# Side chains at the interface of a BetI minibinder

The target was the transcriptional regulator BetI from Gammaproteobacteria.

Target sequence: IALIARLAGVSNGIISHYFQDKNGLIAATMRHLMNALIQTVRDRRQALTDDSPRAHLQVIIEGNFDASQVNGPAMKAWLAFWATSMHHPSLHRLQRINDHRLYSNLCCQFRRALPLEQARNAARWLAALIDGLWLRGALSGDAFDTE

Starting minibinder: MTEEEREFQRYFSDALDELFAAVGRNGPDVHEVLLAQFRRDAERLRGNPEALADLKLMGRLVAERLGDRPDAAEAMLEAVRRVN

The predicted pose of the binder on its target:
């Protein structure tokens, strides 16, 4: 619980007040992590001078493997959300929204050069690869710039 | 190879290069992740021959990037060949 509160940016006192609504706290934490990911991608995009689809794909991919997303607390929080969301519909819905965001960002870039169905196929598989590679790195504890 | 297939290969290959650079080729069992995800997508897309054709092309592009692991590259190519 303390880890979740720290990542959500709230005090332990607030957590004690809302302890009976554990799913609400988990959802707030997940929204916080999603916003951090969005901001990382935005910051990297704003630094771009090359508008090519390749450069934009690089930004999206690197944002998902940024230090803000591959540190120990963030990885533990994401793993907890994925596991909990399998059994909790409101958290599962939030997880689907996050998956759609990554998919849409990738699909948008592939659509610049590919027909719709091909862009969708590429975006789906690449998004799945990003999540899968991230997960294996988190479980191994040494694949990225982990502390 | 059609112009459409050439564009797909070019853009997806670029994305794979960026992914491998971001993850590092010395990361966790990358080849196992790639193979497992390919098999899941092949099952999900049963009955959709156009999507399966795209998936098979993507699988071959992945196998090309596994040249430092010939066993993994061959496992991926075998999985591609098994797609109906």
């Amino acid at each position: 619980i303390a880890l979740i509160a720290r990542l959500a940016g709230v005090s332990n006192g607030i957590i004690s007040h809302y302890f009976q609504d554990k799913n609400g706290l988990i959802a707030a934490t997940m929204r916080h992590l999603m916003n951090a990911l969005i901001q990382t991608v935005r910051d990297r995009r704003q630094a771009l001078t090359d508008d090519s689809p390749r450069a934009h794909l690089q930004v999206i991919i690197e944002g998902n493997f940024d230090a803000s997303q591959v540190n120990g607390p963030a990885m533990k929080a994401w793993l907890a959300f994925w596991a909990t969301s399998m059994h909790h519909p409101s958290l599962h819905r939030l997880q689907r929204i996050n998956d759609h965001r990554l998919y849409s960002n990738l699909c948008c870039q592939f659509r610049r050069a590919l027909p719709l169905e091909q862009a969708r196929n590429a975006a789906r598989w690449l998004a799945a690869l990003i999540d899968g590679l991230w997960l294996r790195g988190a479980l191994s504890g040494d694949a990225f710039d982990t502390e | 190879m059609t112009e459409e297939e050439r564009e797909f290969q070019r853009y997806f290959s670029d994305a794979l290069d960026e992914l491998f650079a971001a993850v590092g080729r010395n990361g966790p069992d990358v080849h196992e992740v790639l193979l497992a995800q390919f098999r899941r997508d092949a099952e999900r897309l049963r009955g959709n021959p156009e999507a399966l054709a795209d998936l098979k092309l993507m699988g071959r592009l992945v196998a090309e990037r596994l040249g430092d692991r010939p066993d993994a590259a061959e496992a991926m190519l075998e999985a591609v060949r098994r797609v109906n």

Nothing was measured in a lab: every structure and outcome here is a computed prediction.

## Around the target's W125 and L129

The first mutant carried M58->S in binder helix 3, where methionine lay against the target's N121 and W125. It was less likely to bind than the starting design, by the model. No reliable binding arrangement emerged, perhaps because serine was too short to cover the tryptophan as methionine had.

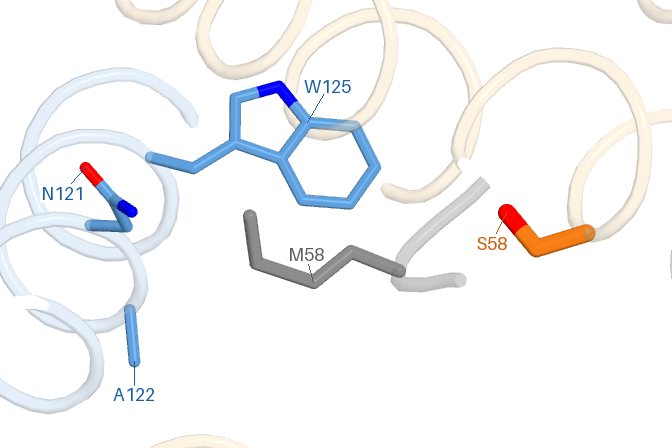
M58->S overlaid on the earlier pose near target N121, A122 and W125, with the old side chain gray, the new one orange and target residues blue. In every panel, a dashed line is a polar contact in that particular model; the discussion ignores those that don't recur across predictions.

In binder helix 2, D41->Y replaced an aspartate hydrogen-bonded to the target's W125. This was predicted to stabilize the complex, and the mutant became the current lead. Tyrosine rested against both R124 and W125 of the target, while binder M58 gained target A122. A broad ring can stack with arginine and tryptophan, which probably outweighed the lost hydrogen bond.

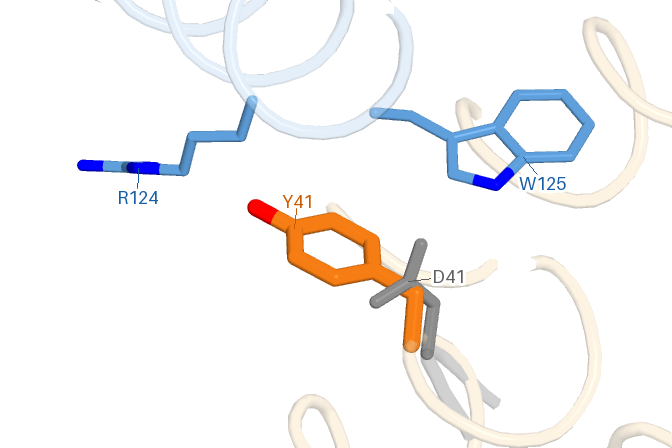
D41->Y beside target R124 and W125.

L16->E, in binder helix 1, changed a leucine that only grazed the target's L129. The model made this mutant much less likely to bind than the current lead. It had no dependable pose, possibly because a charge in greasy surroundings disturbed the interface or the binder's own core.

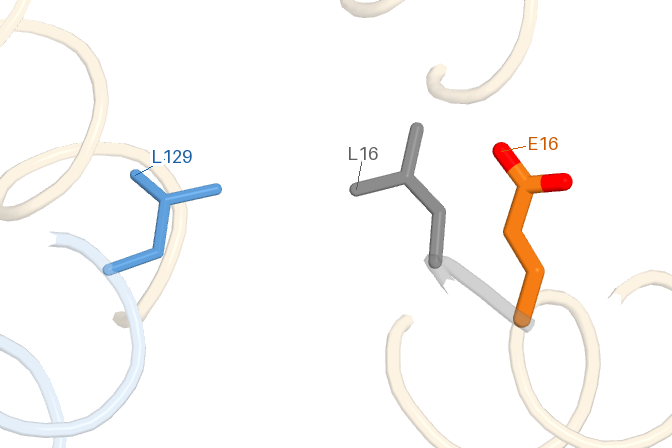
L16->E overlaid on the earlier pose near target L129.

Y41->L exchanged the ring that touched target R124 and W125 for a branched side chain. The prediction was a strongly destabilized complex. Leucine kept W125 but missed R124, suggesting that hydrophobicity could not substitute for tyrosine's reach and flat face.

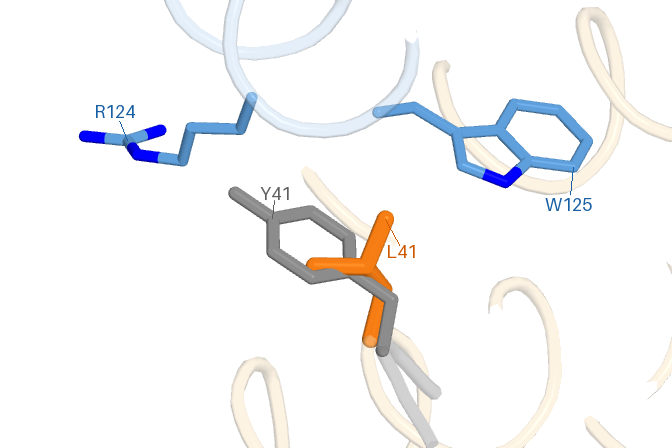
Y41->L beside target R124 and W125.

The next mutant paired Q37->M in helix 2 with L55->I in helix 3. The glutamine had contacted target A128 and L129, and the leucine target W125. Binding became far less likely, by the model. No convincing pose was found, and the loss could have come from either the missing amide or the altered branching.

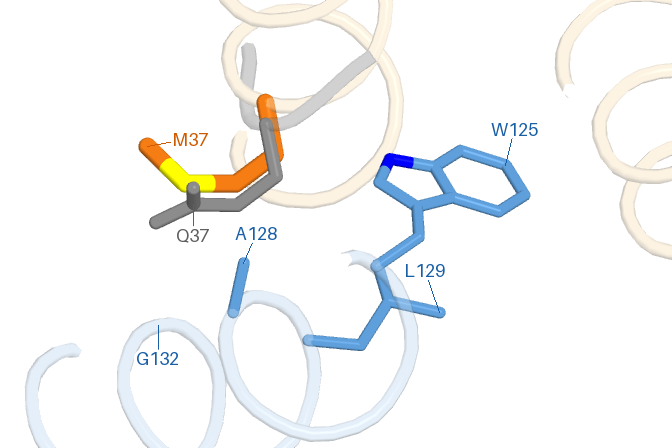
Q37->M near target W125, A128, L129 and G132.

A51->Y enlarged a helix 3 residue that just brushed the target's N121. It was predicted to destabilize the complex. The new ring did settle against N121, but binder Y41 lost target R124, so a useful contact may have been traded for a poorer one.

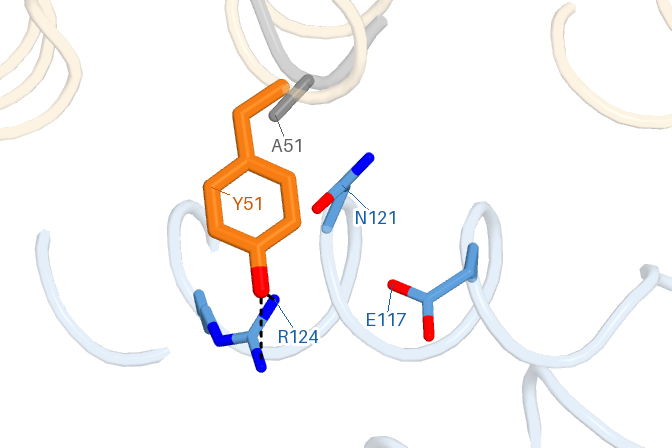
A51->Y near target E117, N121 and R124.

## Along the target's N121 to R136 helix

V33->I added one carbon to a helix 2 residue nestled against target G132, L133 and R136. The mutant was less likely to bind, by the model. Isoleucine kept all three partners and binder P28 gained target S140, so the contacts did not explain the decline.

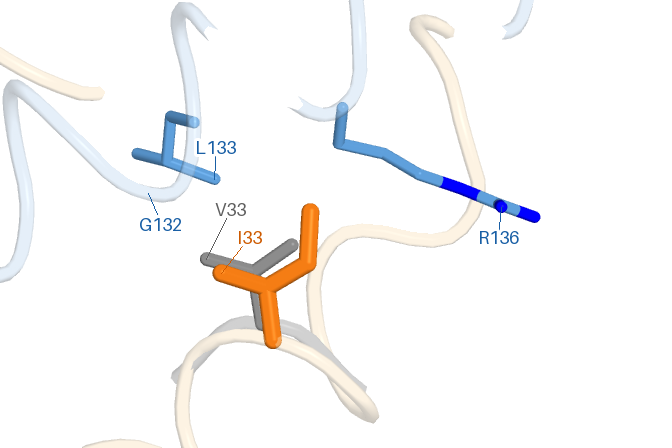
V33->I against target G132, L133 and R136.

M58->Y put a ring in place of the methionine spanning target N121, A122 and W125. A large destabilization was predicted, and the binder could not be placed with confidence. Since serine had also fared poorly, this position seemed to need a side chain that was long yet slender and flexible.

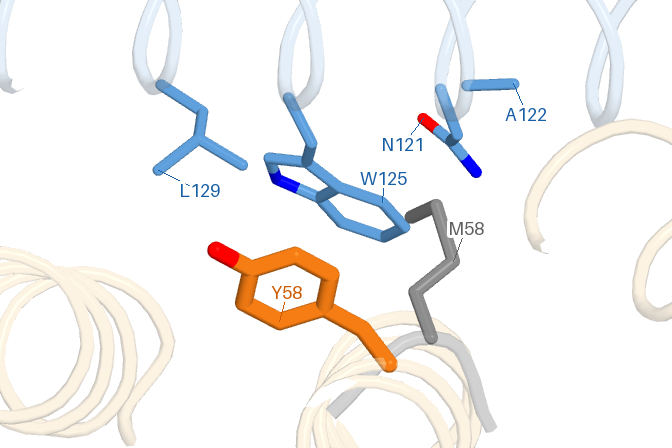
M58->Y near target N121, A122, W125 and L129.

## The aromatic and aliphatic face of binder helix 1

F12->V, A21->N and F38->A came together. Binder F12 had lain against target F110, A122 and W125, A21 had skimmed target D145 and T146, and F38, in helix 2, had touched target W125. This mutant was much less likely to bind, by the model. The pose shifted, leaving valine in faint contact with target I61 and L126 and the other two without steady partners. Removing two rings from W125 was a plausible cause, though no mutation could be singled out.

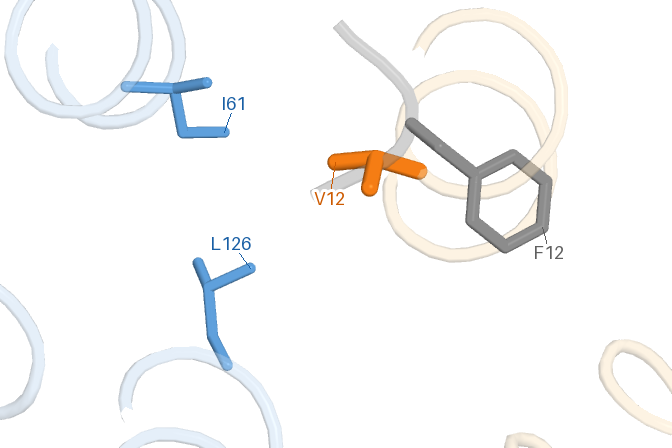
F12->V near target I61 and L126, with the earlier binder overlaid on the mutant's pose.

F12->L changed only the phenylalanine bridging target F110, A122 and W125. It was predicted to destabilize the complex. Leucine held no lasting target contact; binder L19 also lost target F65, and binder M58 lost target N121 and A122. The ring apparently helped seat its neighbours as well as itself.

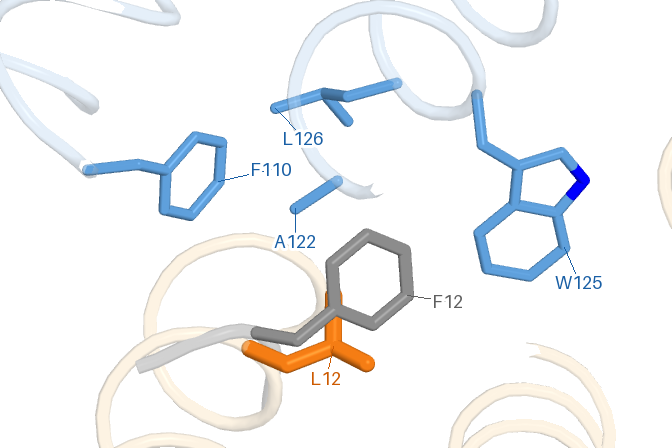
F12->L near target F110, A122, W125 and L126.

Y11->F removed just the hydroxyl from a ring lying against target P53, F110 and A113. By the model, the chance of binding fell sharply. No trustworthy pose remained, and because the tyrosine had shown no hydrogen bond to the target, its contacts left the effect unexplained.

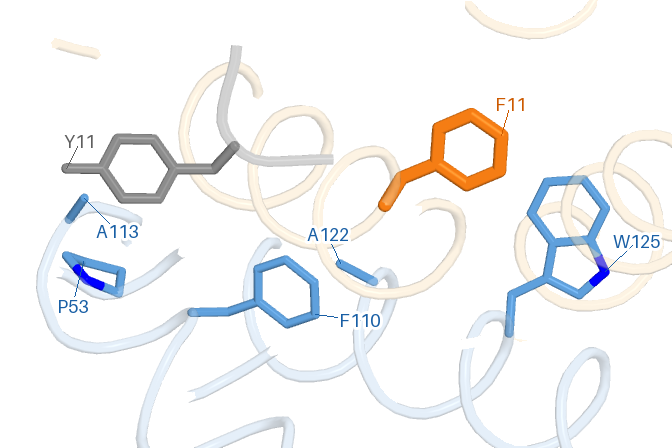
Y11->F overlaid on the earlier pose near target P53, F110, A113, A122 and W125.

Another mutant combined L19->H, Q37->S and M58->Q. Binder L19 had filled a hydrophobic patch of target I61, F65, L129 and L133; Q37 had met target A128 and L129, and M58 target N121, A122 and W125. The complex was predicted to be greatly destabilized, with no well-defined arrangement. Polar groups probably suited these largely nonpolar surfaces poorly, but the individual effects were inseparable.

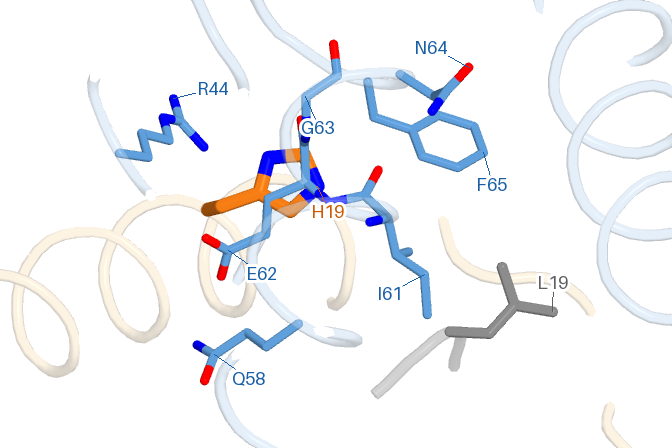
L19->H overlaid on the earlier pose near target R44, Q58, I61, E62, G63, N64 and F65.

## The binder's first loop and flanking helices

G27->R added a side chain in the loop after helix 1, where glycine had no consistent target contact. The mutant was more likely to bind, by the model, and became the current lead. Arginine lightly touched target L133, R136, G137 and F144, while binder F8 lost target Q118. Any benefit plausibly came from occupying empty surface, as no salt bridge appeared.

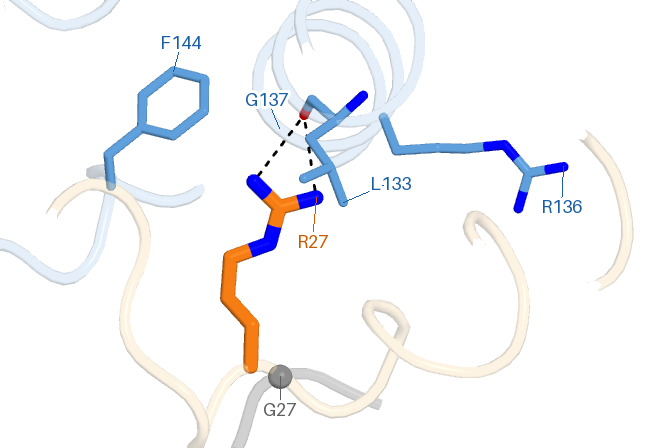
G27->R near target L133, R136, G137 and F144.

E5->D and Q37->N each shortened a side chain by one carbon. Binder E5, in helix 1, had lacked a steady partner, whereas Q37 had rested on target A128 and L129. Together they were predicted to stabilize the complex, and both were carried forward. Aspartate hydrogen-bonded to target Q118, which binder F8 also regained. Asparagine kept the packing and added hydrogen bonds to target W125 and the A128 backbone. The shorter side chains may have placed their polar groups better, though neither was tested alone.

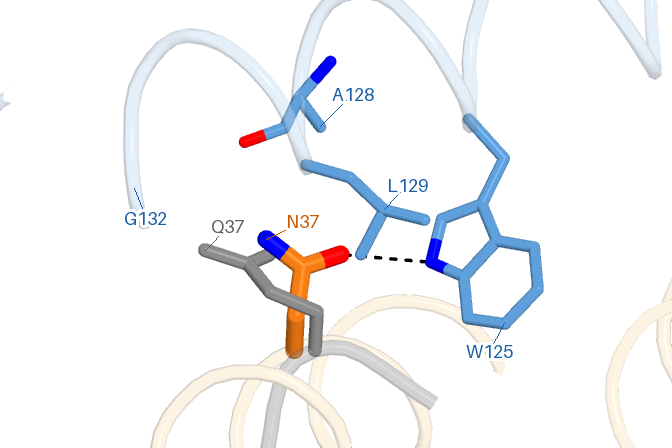
Q37->N near target W125, A128, L129 and G132.

F8->H, D14->A and M58->S followed. Binder F8 had contacted target L114, Q118 and A122, D14 had formed a salt bridge with target R54, and M58 had covered target N121, A122 and W125. The model rated binding far less likely. Histidine only skimmed L114 and A122, alanine touched R54 without the charge pairing, and serine retained only W125. Binder E4 and A15 gained target Q118 and L126, respectively, but A15 lost target F110 and L19 lost target L129. M58->S had been unfavorable alone and probably contributed again.

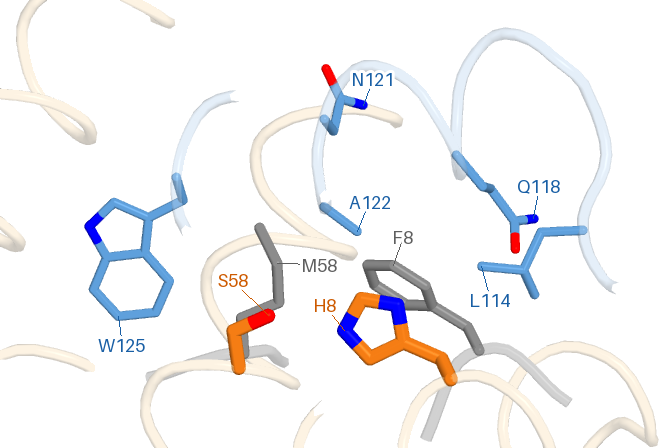
F8->H and M58->S near target L114, Q118, N121, A122 and W125.

E7->R, R27->I and M76->F spanned helix 1, the loop and helix 4. In the current lead, E7 had grazed target L114, R27 had grazed target A143, and M76 had made no regular contact. The trio was predicted to stabilize the complex and was kept. Arginine now leaned on target L114, isoleucine on target L133, R136 and F144, and phenylalanine lightly on target W125. Binder Y11, L19 and A22 gained target L114, I130 and E62, respectively, while L19 and L34 lost target L129. Closer nonpolar packing may have helped, but the credit could not be divided.

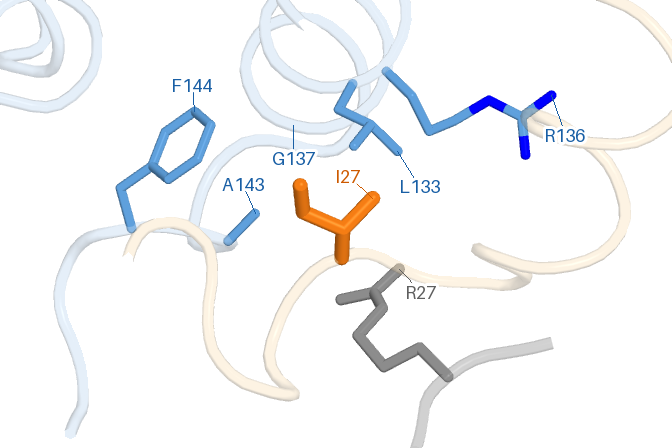
R27->I near target L133, R136, G137, A143 and F144, with the earlier binder overlaid on the mutant's pose.

Y11->I, V23->I and N37->I introduced isoleucine at three sites. Binder Y11 had touched target P53, F110, A113 and L114, and V23 target F65 and L133; N37 had hydrogen-bonded to target W125 and A128 while contacting L129. The mutant was about as likely to bind, by the model, so the current lead stayed. I11 met target L57, F110 and L114, I23 kept valine's partners, and I37 kept the packing without the hydrogen bonds. Binder D5 also lost its bond to target Q118, while F12 and L19 regained target F110 and L129. Gains and losses may have cancelled.

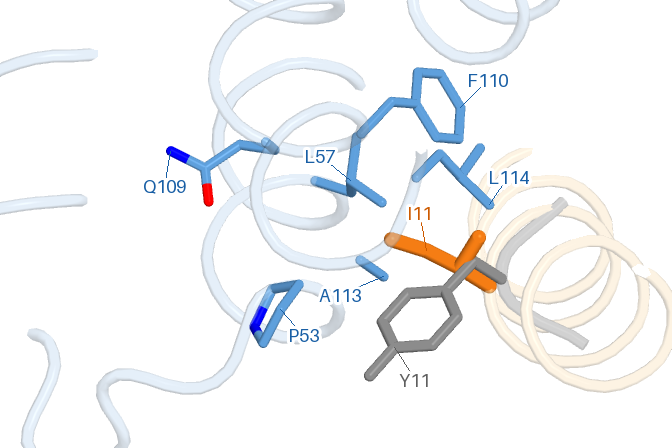
Y11->I near target P53, L57, Q109, F110, A113 and L114.

## The interface as a whole

The best design carried E5->D, E7->R, G27->I (by way of arginine), Q37->N, D41->Y and M76->F. By the model, it was far more likely to bind than the starting design, and its interface was confidently predicted.

Final minibinder: MTEEDRRFQRYFSDALDELFAAVGRNIPDVHEVLLANFRRYAERLRGNPEALADLKLMGRLVAERLGDRPDAAEAFLEAVRRVN

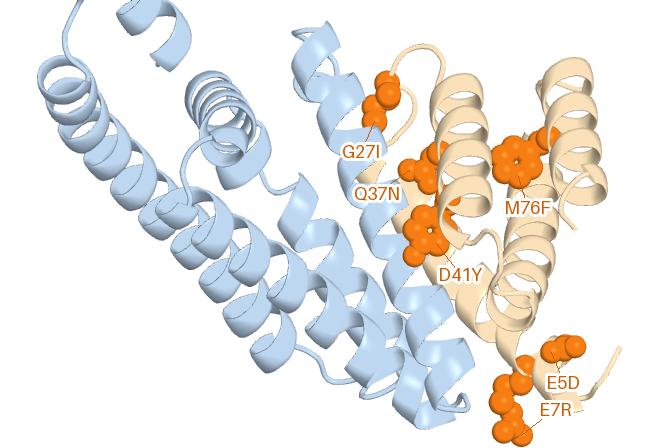
The final complex, with the target pale blue, the binder pale orange and side chains that differ from the start as orange spheres.

The predictions favored surrounding the target's W125 with binder F12, F38, L55, M58, V62 and Y41. Single mutations supported phenylalanine at 12, flexible methionine at 58, and a tyrosine at 41 that also reached target R124. A second hydrophobic patch, around target F65 and L133, took aliphatic side chains from binder L19, V23, I27, V30 and V33, with position 27 apparently better filled than left as glycine.

Binder D14 and E18 paired with target R54, while D5 and N37 supplied hydrogen bonds, although those two bonds appeared dispensable in one combination. Binder Y11 covered the target's F110 region; isoleucine was tolerated there alongside other mutations, but phenylalanine alone was not.

The predictions argued against glutamate at binder position 16, leucine at 12 or 41, serine or tyrosine at 58, and added bulk at 33 or 51.